# Sequence variation at the interface of a helical minibinder for a MoxR-like ATPase protein

The target was a MoxR-like ATPase protein from Betaproteobacteria; the sequence used may represent only one domain of it. MoxR proteins belong to the widespread AAA+ family of ATPases.

Target sequence: MEYRFQIASDVIRDGLGVELVDPIGKVLAEVFRCDADHSLTVSLFIDELPFSLIEKLVLMARTELGVFEDGSPLPKPA

The binder was an 80-residue helical minibinder.

Starting design: SELKEKLKNFIKAAEELIKDPKDAEELKKAAEEIVKGGISREKVKKLAMKLFKIRKKYGLAMSKIEKFADFIIYLKKLLQ

Backbone model:
């Protein structure tokens, strides 16, 4: 079984997210970065996930969304 | 007329993507109330929250709710 991570813009909430998607296309969890304050929020769409998937999701979010949870400004691109 | 067209698309998306008729009807009524009863930031925020809860319930990717977004983006423009 292969889980996927995908990046998607959310124009309803005004932000950017990383979605953890199961093999049949359902979103199981997301990390959402708010455009206004760059805060990160983790939402679980199901009750439980393996720790390794949560770890990968969080690491992917730090890499792809480029912000700290405390609302620190995004670093300048290198 | 553009507002009514975007409402029509929103209703179509609700019927297409939401399997539970109760959930679909709730979304449709909320959107219809905004058009008929007046646009406000509070109503748009409530609609966005309803969409997020439905997205969680059905495991919908952000890309799947794009049809819902057109209506909300348009409403936000009218409120500016």
């Amino acid at each position: 079984m292969e889980y996927r991570f995908q990046i998607a813009s959310d124009v309803i909430r005004d932000g950017l997210g990383v979605e953890l998607v199961d093999p049949i296309g359902k979103v199981l969890a997301e990390v959402f970065r708010c455009d206004a304050d760059h805060s990160l929020t983790v939402s679980l769409f199901i009750d439980e996930l393996p720790f390794s998937l949560i770890e990968k999701l969080v690491l992917m979010a730090r890499t792809e969304l480029g912000v700290f949870e405390d609302g620190s400004p995004l670093p300048k691109p290198a | 007329s553009e507002l009514k067209e975007k409402l029509k698309n929103f209703i179509k998306a609700a019927e297409e993507l939401i399997k539970d008729p109760k959930d679909a009807e709730e979304l449709k009524k909320a959107a219809e109330e905004i058009v008929k009863g007046g646009i406000s930031r509070e109503k748009v925020k409530k609609l966005a929250m309803k969409l997020f809860k439905i997205r969680k319930k059905y495991g919908l990717a952000m890309s799947k709710i794009e049809k819902f977004a057109d209506f909300i983006i348009y409403l936000k423009k009218l409120l500016q």

The complexes and rankings described here were all computed by structure prediction; none was measured in the laboratory.

The site on the target combined strands and loops. Its apolar surface was formed mainly by Ile12, with Val11, Ala8 and Phe45 nearby. Around it lay the acidic residues Asp10, Asp14, Glu19 and Glu30, and one basic residue, Arg13. The binder met this surface with helix 3, helix 4 and the loop between them. In the modelled starting complex, binder residues Leu51, Ile65, Ala69 and Ile72 packed against target Ile12, and binder Ile73 against target Val11. Binder Arg55 and Lys76 supplied salt bridges, while binder Gly59 paired backbone to backbone with target Val27.

## 1. Arg55Tyr with Ala61Arg

The first variant carried two mutations. Arg55, on helix 3, formed salt bridges with target Glu19 and Glu30 and packed on Phe45, although it also lay near the like-charged Arg13. Ala61, in the loop, made only slight contact with target Gln6, Glu19 and Val27. Predicted binding was greatly reduced, and the starting design remained the current lead. The model gave no reliable placement for either new side chain. Tyrosine is uncharged and could not have replaced the salt bridges of Arg55, a plausible contribution to the loss, but the pair does not show which mutation mattered more.

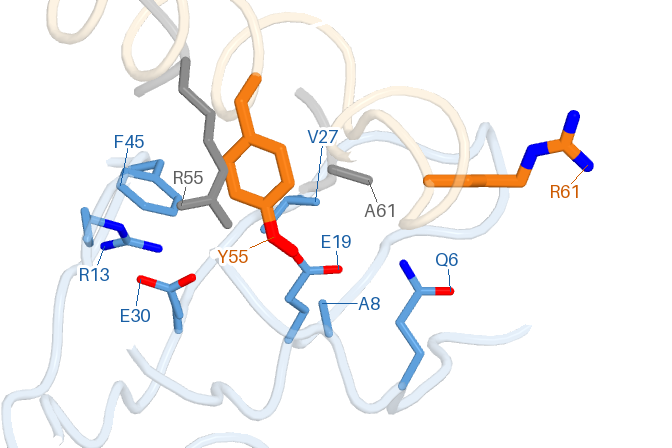
Close-up of Arg55Tyr and Ala61Arg, with the old side chains in gray, the new ones in orange and target residues, including Arg13, Glu19, Glu30 and Phe45, in blue. Each close-up shows one of several predicted models, with close polar atoms joined by dashes; the discussion ignores those that don't recur across predictions.

## 2. Arg55Lys with Ala61Asp

Here position 55 kept its positive charge, while the small Ala61, at the edge of target Gln6, Glu19 and Val27, became acidic. Arg55 again gave up its existing contacts with Glu19, Glu30 and Phe45. The variant ranked far worse than the current lead, which was retained. Once more the predicted complex was too uncertain for new contacts to be read from it. An aspartate introduced near target Glu19 may have brought unfavorable like charge, but the effect of the lysine cannot be separated from it.

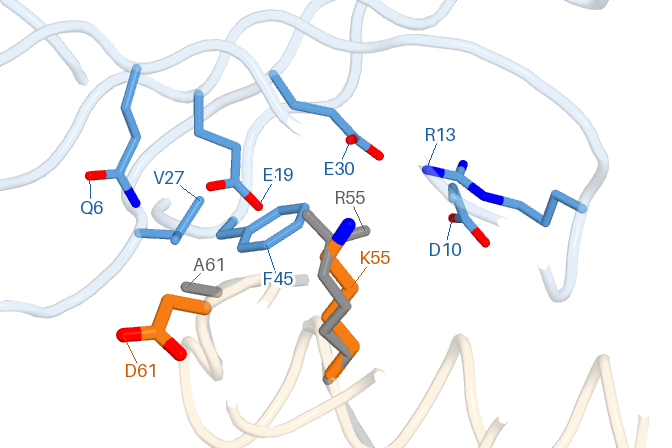
Close-up of Arg55Lys and Ala61Asp, with the variant laid onto the earlier design's pose and target residues including Glu19, Glu30 and Phe45 drawn.

## 3. Arg55Leu with Lys76Val

This variant replaced two basic residues with apolar ones. Besides the Arg55 contacts already described, it altered Lys76 on helix 4, whose side chain hydrogen-bonded to the backbone of target Val11 and Ile12 and formed a salt bridge with Asp14. The pair was predicted to be very harmful, and the current lead did not change. Neither leucine nor valine could be assigned a dependable position against the target. Both mutations removed a charge that had faced acidic target residues, which probably weakened the modelled interface, though their shares remain unknown.

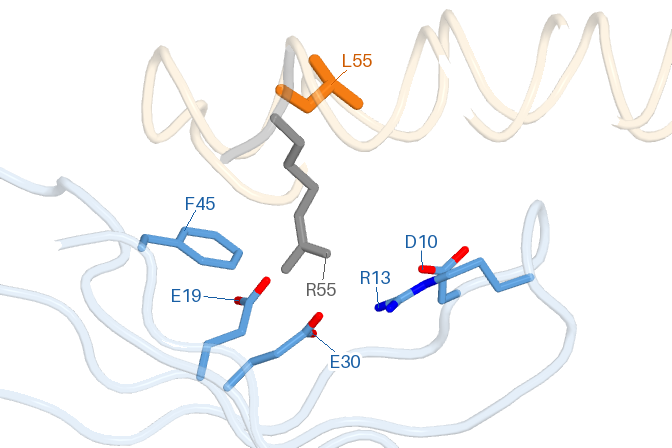
Close-up of Arg55Leu, with the variant laid onto the earlier design's pose and target residues Asp10, Arg13, Glu19, Glu30 and Phe45 drawn.

## 4. Arg55Gln with Ala61Phe

Glutamine at position 55 was polar but uncharged, and phenylalanine at position 61 put a large aromatic ring where alanine had only grazed Gln6, Glu19 and Val27 of the target. Predicted binding fell sharply, so the starting design was still the current lead. No trustworthy contacts emerged for either residue. Glutamine cannot form the salt bridges that arginine made with Glu19 and Glu30, which may have contributed; the added bulk at position 61 is an equally open possibility.

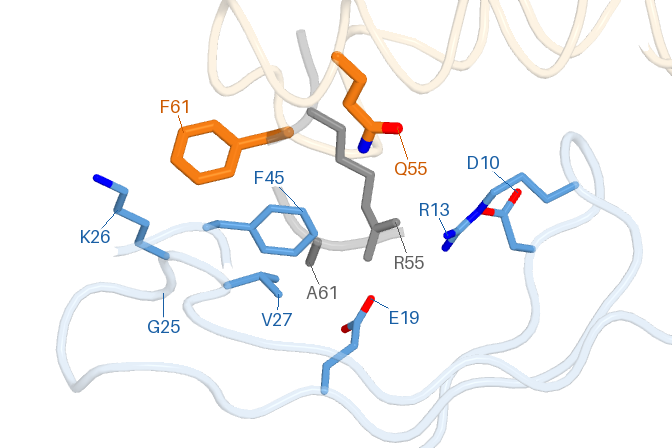
Close-up of Arg55Gln and Ala61Phe, with target residues including Arg13, Glu19, Val27 and Phe45 drawn.

## 5. Phe52Met

A single mutation changed Phe52 on helix 3, which packed on target Arg13 and Phe45. The variant ranked better than the starting design and became the current lead, so Met52 was carried forward. Methionine kept the packing on Arg13, gave up that on Phe45 and gained contact with Ile12. A flexible, apolar side chain was probably well suited to the greasy surface of Ile12.

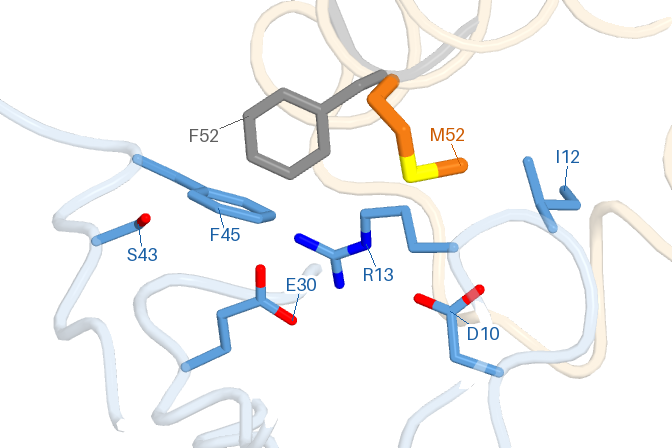
Close-up of Phe52Met, with target residues including Ile12, Arg13 and Phe45 drawn.

## 6. Arg55Lys with Gly59Ala

With Met52 in place, lysine was placed again at position 55, this time alongside alanine at position 59. Gly59 sat in the loop after helix 3, where its backbone hydrogen-bonded with the backbone of target Val27. The double variant was predicted to bind far less well, and the current lead stood. The binder shifted on the target, and neither new residue held a steady contact. Binder Leu51 lost Ile12 and binder Met62 lost Ala8 and Asp10, while new contacts, including a salt bridge from binder Lys45 to target Asp37, did not compensate. Lysine preserved the charge of Arg55, so charge alone was apparently not enough to hold the arrangement in this combination.

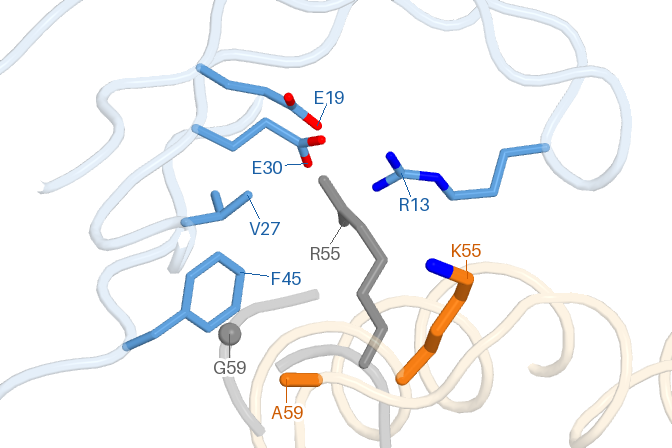
Close-up of Arg55Lys and Gly59Ala, with target residues Arg13, Glu19, Val27, Glu30 and Phe45 drawn.

## 7. Met49Asp

Met49 lay on helix 3 but had no steady contact with the target. Replacing it with aspartate left predicted binding essentially unchanged, and the current lead kept its methionine. Asp49 made no steady contact either, consistent with a position outside the modelled interface.

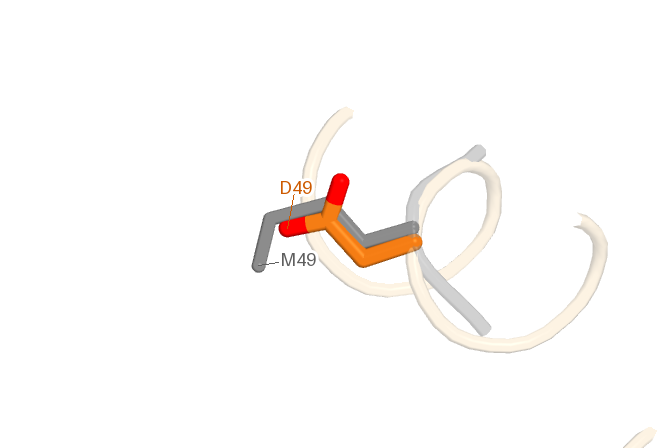
Close-up of Met49Asp, with no target residue close enough to be drawn.

## 8. Lys56Leu with Gly59Pro

Lys56, near the end of helix 3, packed on target Phe45, and Gly59 provided the backbone pairing with Val27. Changing them together to leucine and proline was predicted to be severely harmful, and neither mutation was kept. The new residues could not be placed with confidence. Proline restricts the backbone, which may have disturbed the loop pairing, but the contribution of Lys56Leu was not isolated.

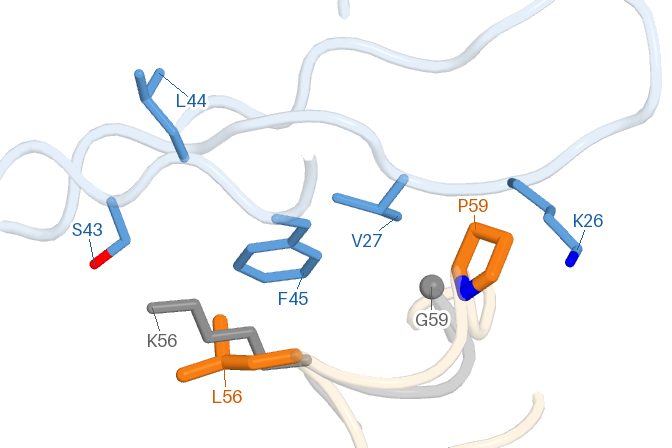
Close-up of Lys56Leu and Gly59Pro, with the variant laid onto the earlier design's pose and target residues including Val27 and Phe45 drawn.

## 9. Met62Ala

Met62 opened helix 4. Its side chain packed on target Ala8 and Asp10, and its backbone hydrogen-bonded to Glu19. Shortening it to alanine reduced predicted binding, and Met62 stayed in the current lead. The backbone hydrogen bond survived, but the side-chain packing disappeared. Because this was a lone mutation, the lost apolar bulk is a reasonable explanation.

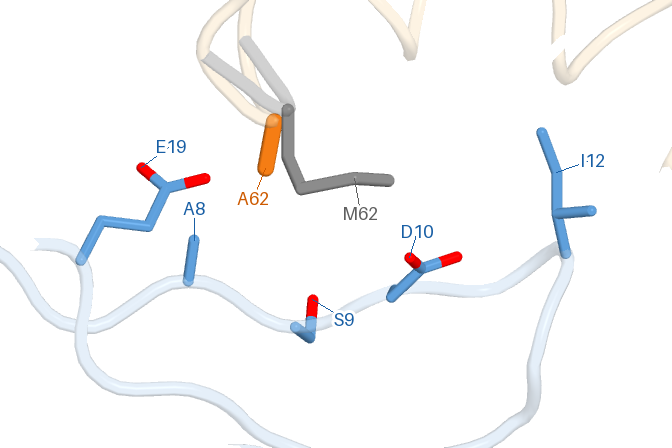
Close-up of Met62Ala, with target residues Ala8, Ser9, Asp10, Ile12 and Glu19 drawn.

## 10. Ala61His

Ala61 was now changed by itself, from a small residue that brushed Gln6, Glu19 and Val27 to the larger, polar histidine. The variant ranked worse, leaving the current lead in place. His61 gained a hydrogen bond to target Gln6, yet binder Lys76 lost its salt bridge with Asp14. The new polar contact may not have repaid the loss of that charged one.

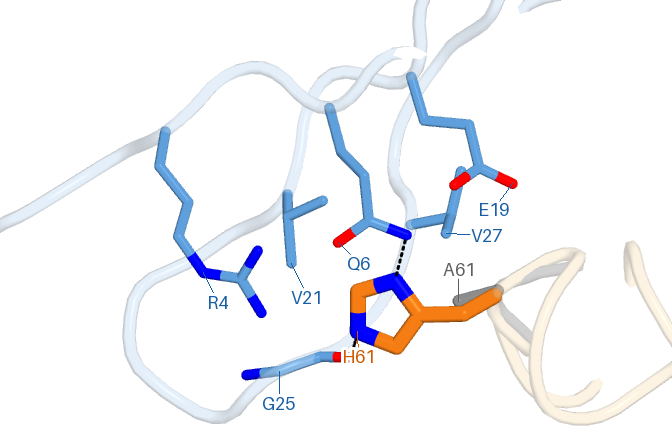
Close-up of Ala61His, with target residues including Gln6, Glu19 and Val27 drawn.

## 11. Gly59Trp

This mutation exchanged the smallest residue for the largest at the loop position whose backbone paired with target Val27. Predicted binding was drastically reduced, and Gly59 was retained. The model no longer settled on a credible complex. As the only change, it suggests that a bulky side chain was poorly accommodated beside this backbone contact.

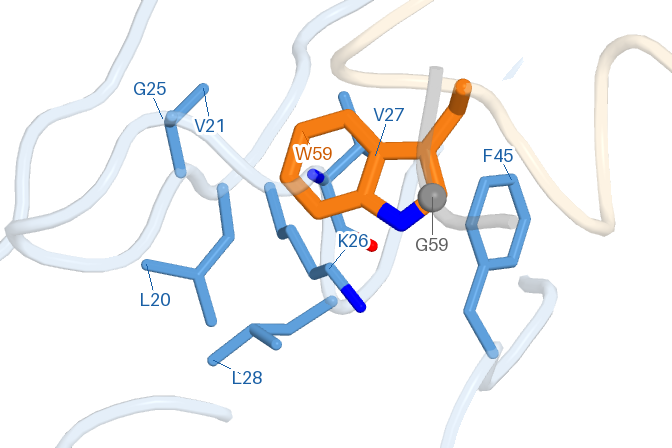
Close-up of Gly59Trp, with the variant laid onto the earlier design's pose and target residues including Lys26, Val27 and Phe45 drawn.

## 12. Ile65Glu with Ile73Thr

Two helix 4 isoleucines were made more polar: Ile65, which packed on target Ile12, and Ile73, which packed on Val11. The pair was predicted to be harmful, and both isoleucines remained in the current lead. Glu65 still packed on Ile12 but placed its negative charge near target Asp10, while Thr73 kept only slight contact with Val11. Binder Leu51 and Met52 also lost Ile12, although Met62 gained packing on Glu19. Like charge and weaker apolar packing could both have contributed, but the pair does not divide the effect.

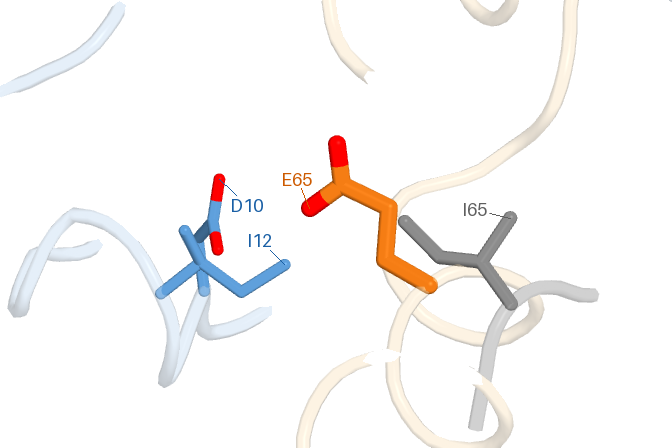
Close-up of Ile65Glu, with target residues Asp10 and Ile12 drawn.

## 13. Lys6Leu with Lys12Arg

Both lysines lay on helix 1, without steady contact with the target. Leucine removed one charge; arginine preserved the other. Predicted binding improved, and Leu6 and Arg12 joined Met52 in the current lead. Neither new residue touched the target steadily, so the contacts do not explain the gain, nor was it traced to one of the two mutations.

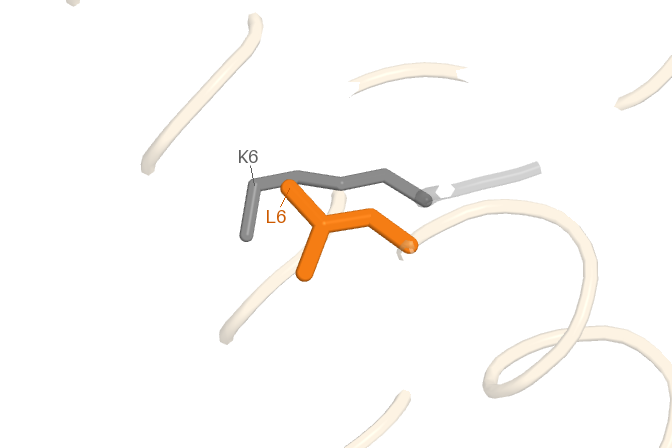
Close-up of Lys6Leu, with no target residue close enough to be drawn.

## 14. Met62Glu

Position 62 was tested again, now with an acidic residue in place of the methionine that packed on Ala8 and Asp10 and made a backbone hydrogen bond to Glu19. The variant ranked far worse, and Met62 was kept. No dependable contacts could be read for Glu62. A negative charge beside target Asp10 and Glu19 was probably unfavorable, in addition to the loss of an apolar side chain.

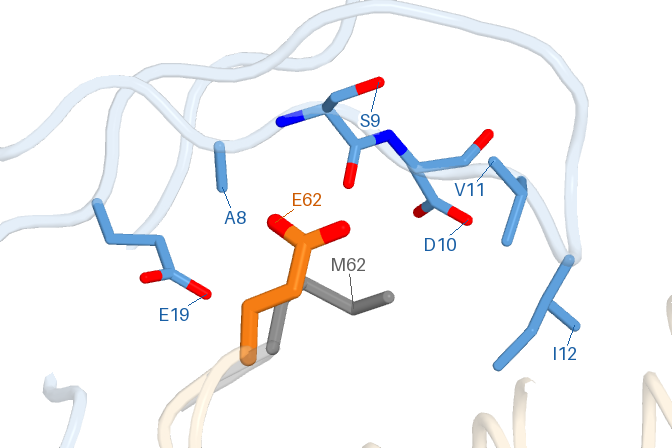
Close-up of Met62Glu, with the variant laid onto the earlier design's pose and target residues including Ala8, Asp10 and Glu19 drawn.

## 15. Met52Tyr with Tyr58His

Met52, carried from the earlier variant, packed on target Ile12 and Arg13. Tyr58, farther along helix 3, made only marginal contact with Lys26. Their joint replacement was predicted to be strongly harmful, and neither mutation entered the current lead. Tyr52 kept Arg13 and gained a hydrogen bond to Ser43 but lost Ile12, while His58 remained marginal. The missing apolar contact may have mattered, yet these modest changes do not fully account for so large a drop.

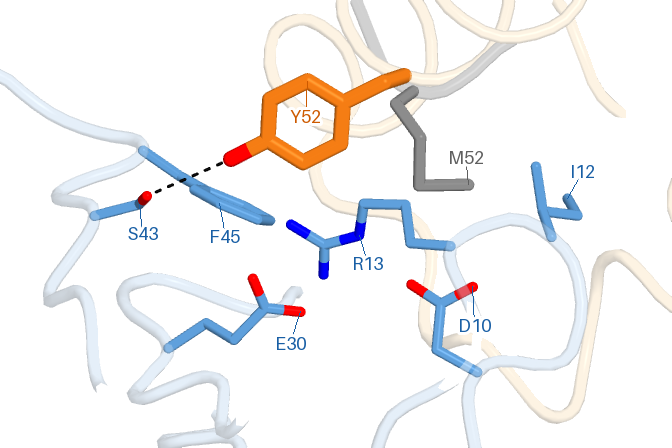
Close-up of Met52Tyr, with target residues including Ile12, Arg13 and Ser43 drawn.

## 16. Ala48Ile with Lys50Ile

Both positions lay on helix 3. Ala48 had slight contact with target Ile12, and Lys50 had no steady contact. The variant ranked better, and both isoleucines were adopted into the current lead. Ile48 now packed on Ile12, as did binder Met62 and Ile65, while Ala69 lost that contact; Ile50 still did not reach the target steadily. Added apolar surface at position 48 offers a likely reason, although the role of Ile50 was not separated.

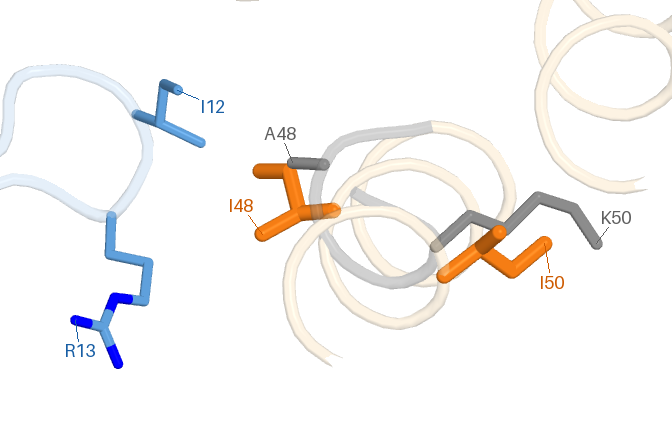
Close-up of Ala48Ile and Lys50Ile, with target residues Ile12 and Arg13 drawn.

## The overall best design

The last variant was the best overall. It combined Lys6Leu, Lys12Arg, Ala48Ile, Lys50Ile and Phe52Met, and its predicted binding was far better than that of the starting design.

Final design: SELKELLKNFIRAAEELIKDPKDAEELKKAAEEIVKGGISREKVKKLIMILMKIRKKYGLAMSKIEKFADFIIYLKKLLQ

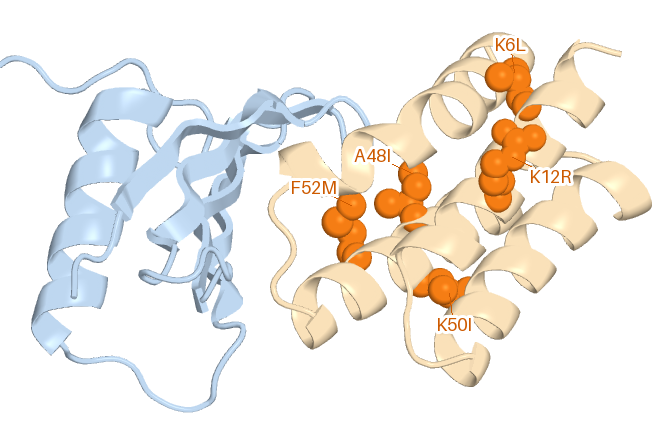
The whole final complex, with the target in pale blue, the binder in pale orange and the side chains that differ from the start shown as orange spheres.

## What this target wants from a binder

The predictions favored an apolar cluster around target Ile12, built from binder Ile48, Leu51, Met52, Met62, Ile65 and Ile72, with Ile73 covering Val11. Position 52 favored methionine over phenylalanine; tyrosine fared badly, but only alongside Tyr58His. Position 62 called for a sizeable apolar side chain: alanine ranked worse and glutamate far worse, each as a single mutation. Polar replacements at 65 and 73 were unfavorable together.

At the charged rim, the predictions favored keeping Arg55 opposite Glu19 and Glu30. Tyrosine, lysine, leucine and glutamine all accompanied large losses, though always with a second mutation. Lys76, facing Asp14, also appeared worth keeping, on the weaker evidence of one double variant.

The loop favored compactness. Gly59 was best left alone, since tryptophan by itself was very harmful and alanine and proline failed in combination. Ala61 was best kept small: histidine alone ranked worse, and larger or charged replacements failed beside Arg55 mutations. New acidic groups near Asp10 and Glu19 are best avoided. Away from the interface, Met49Asp was harmless, whereas the helix 1 pair helped for reasons its contacts do not reveal.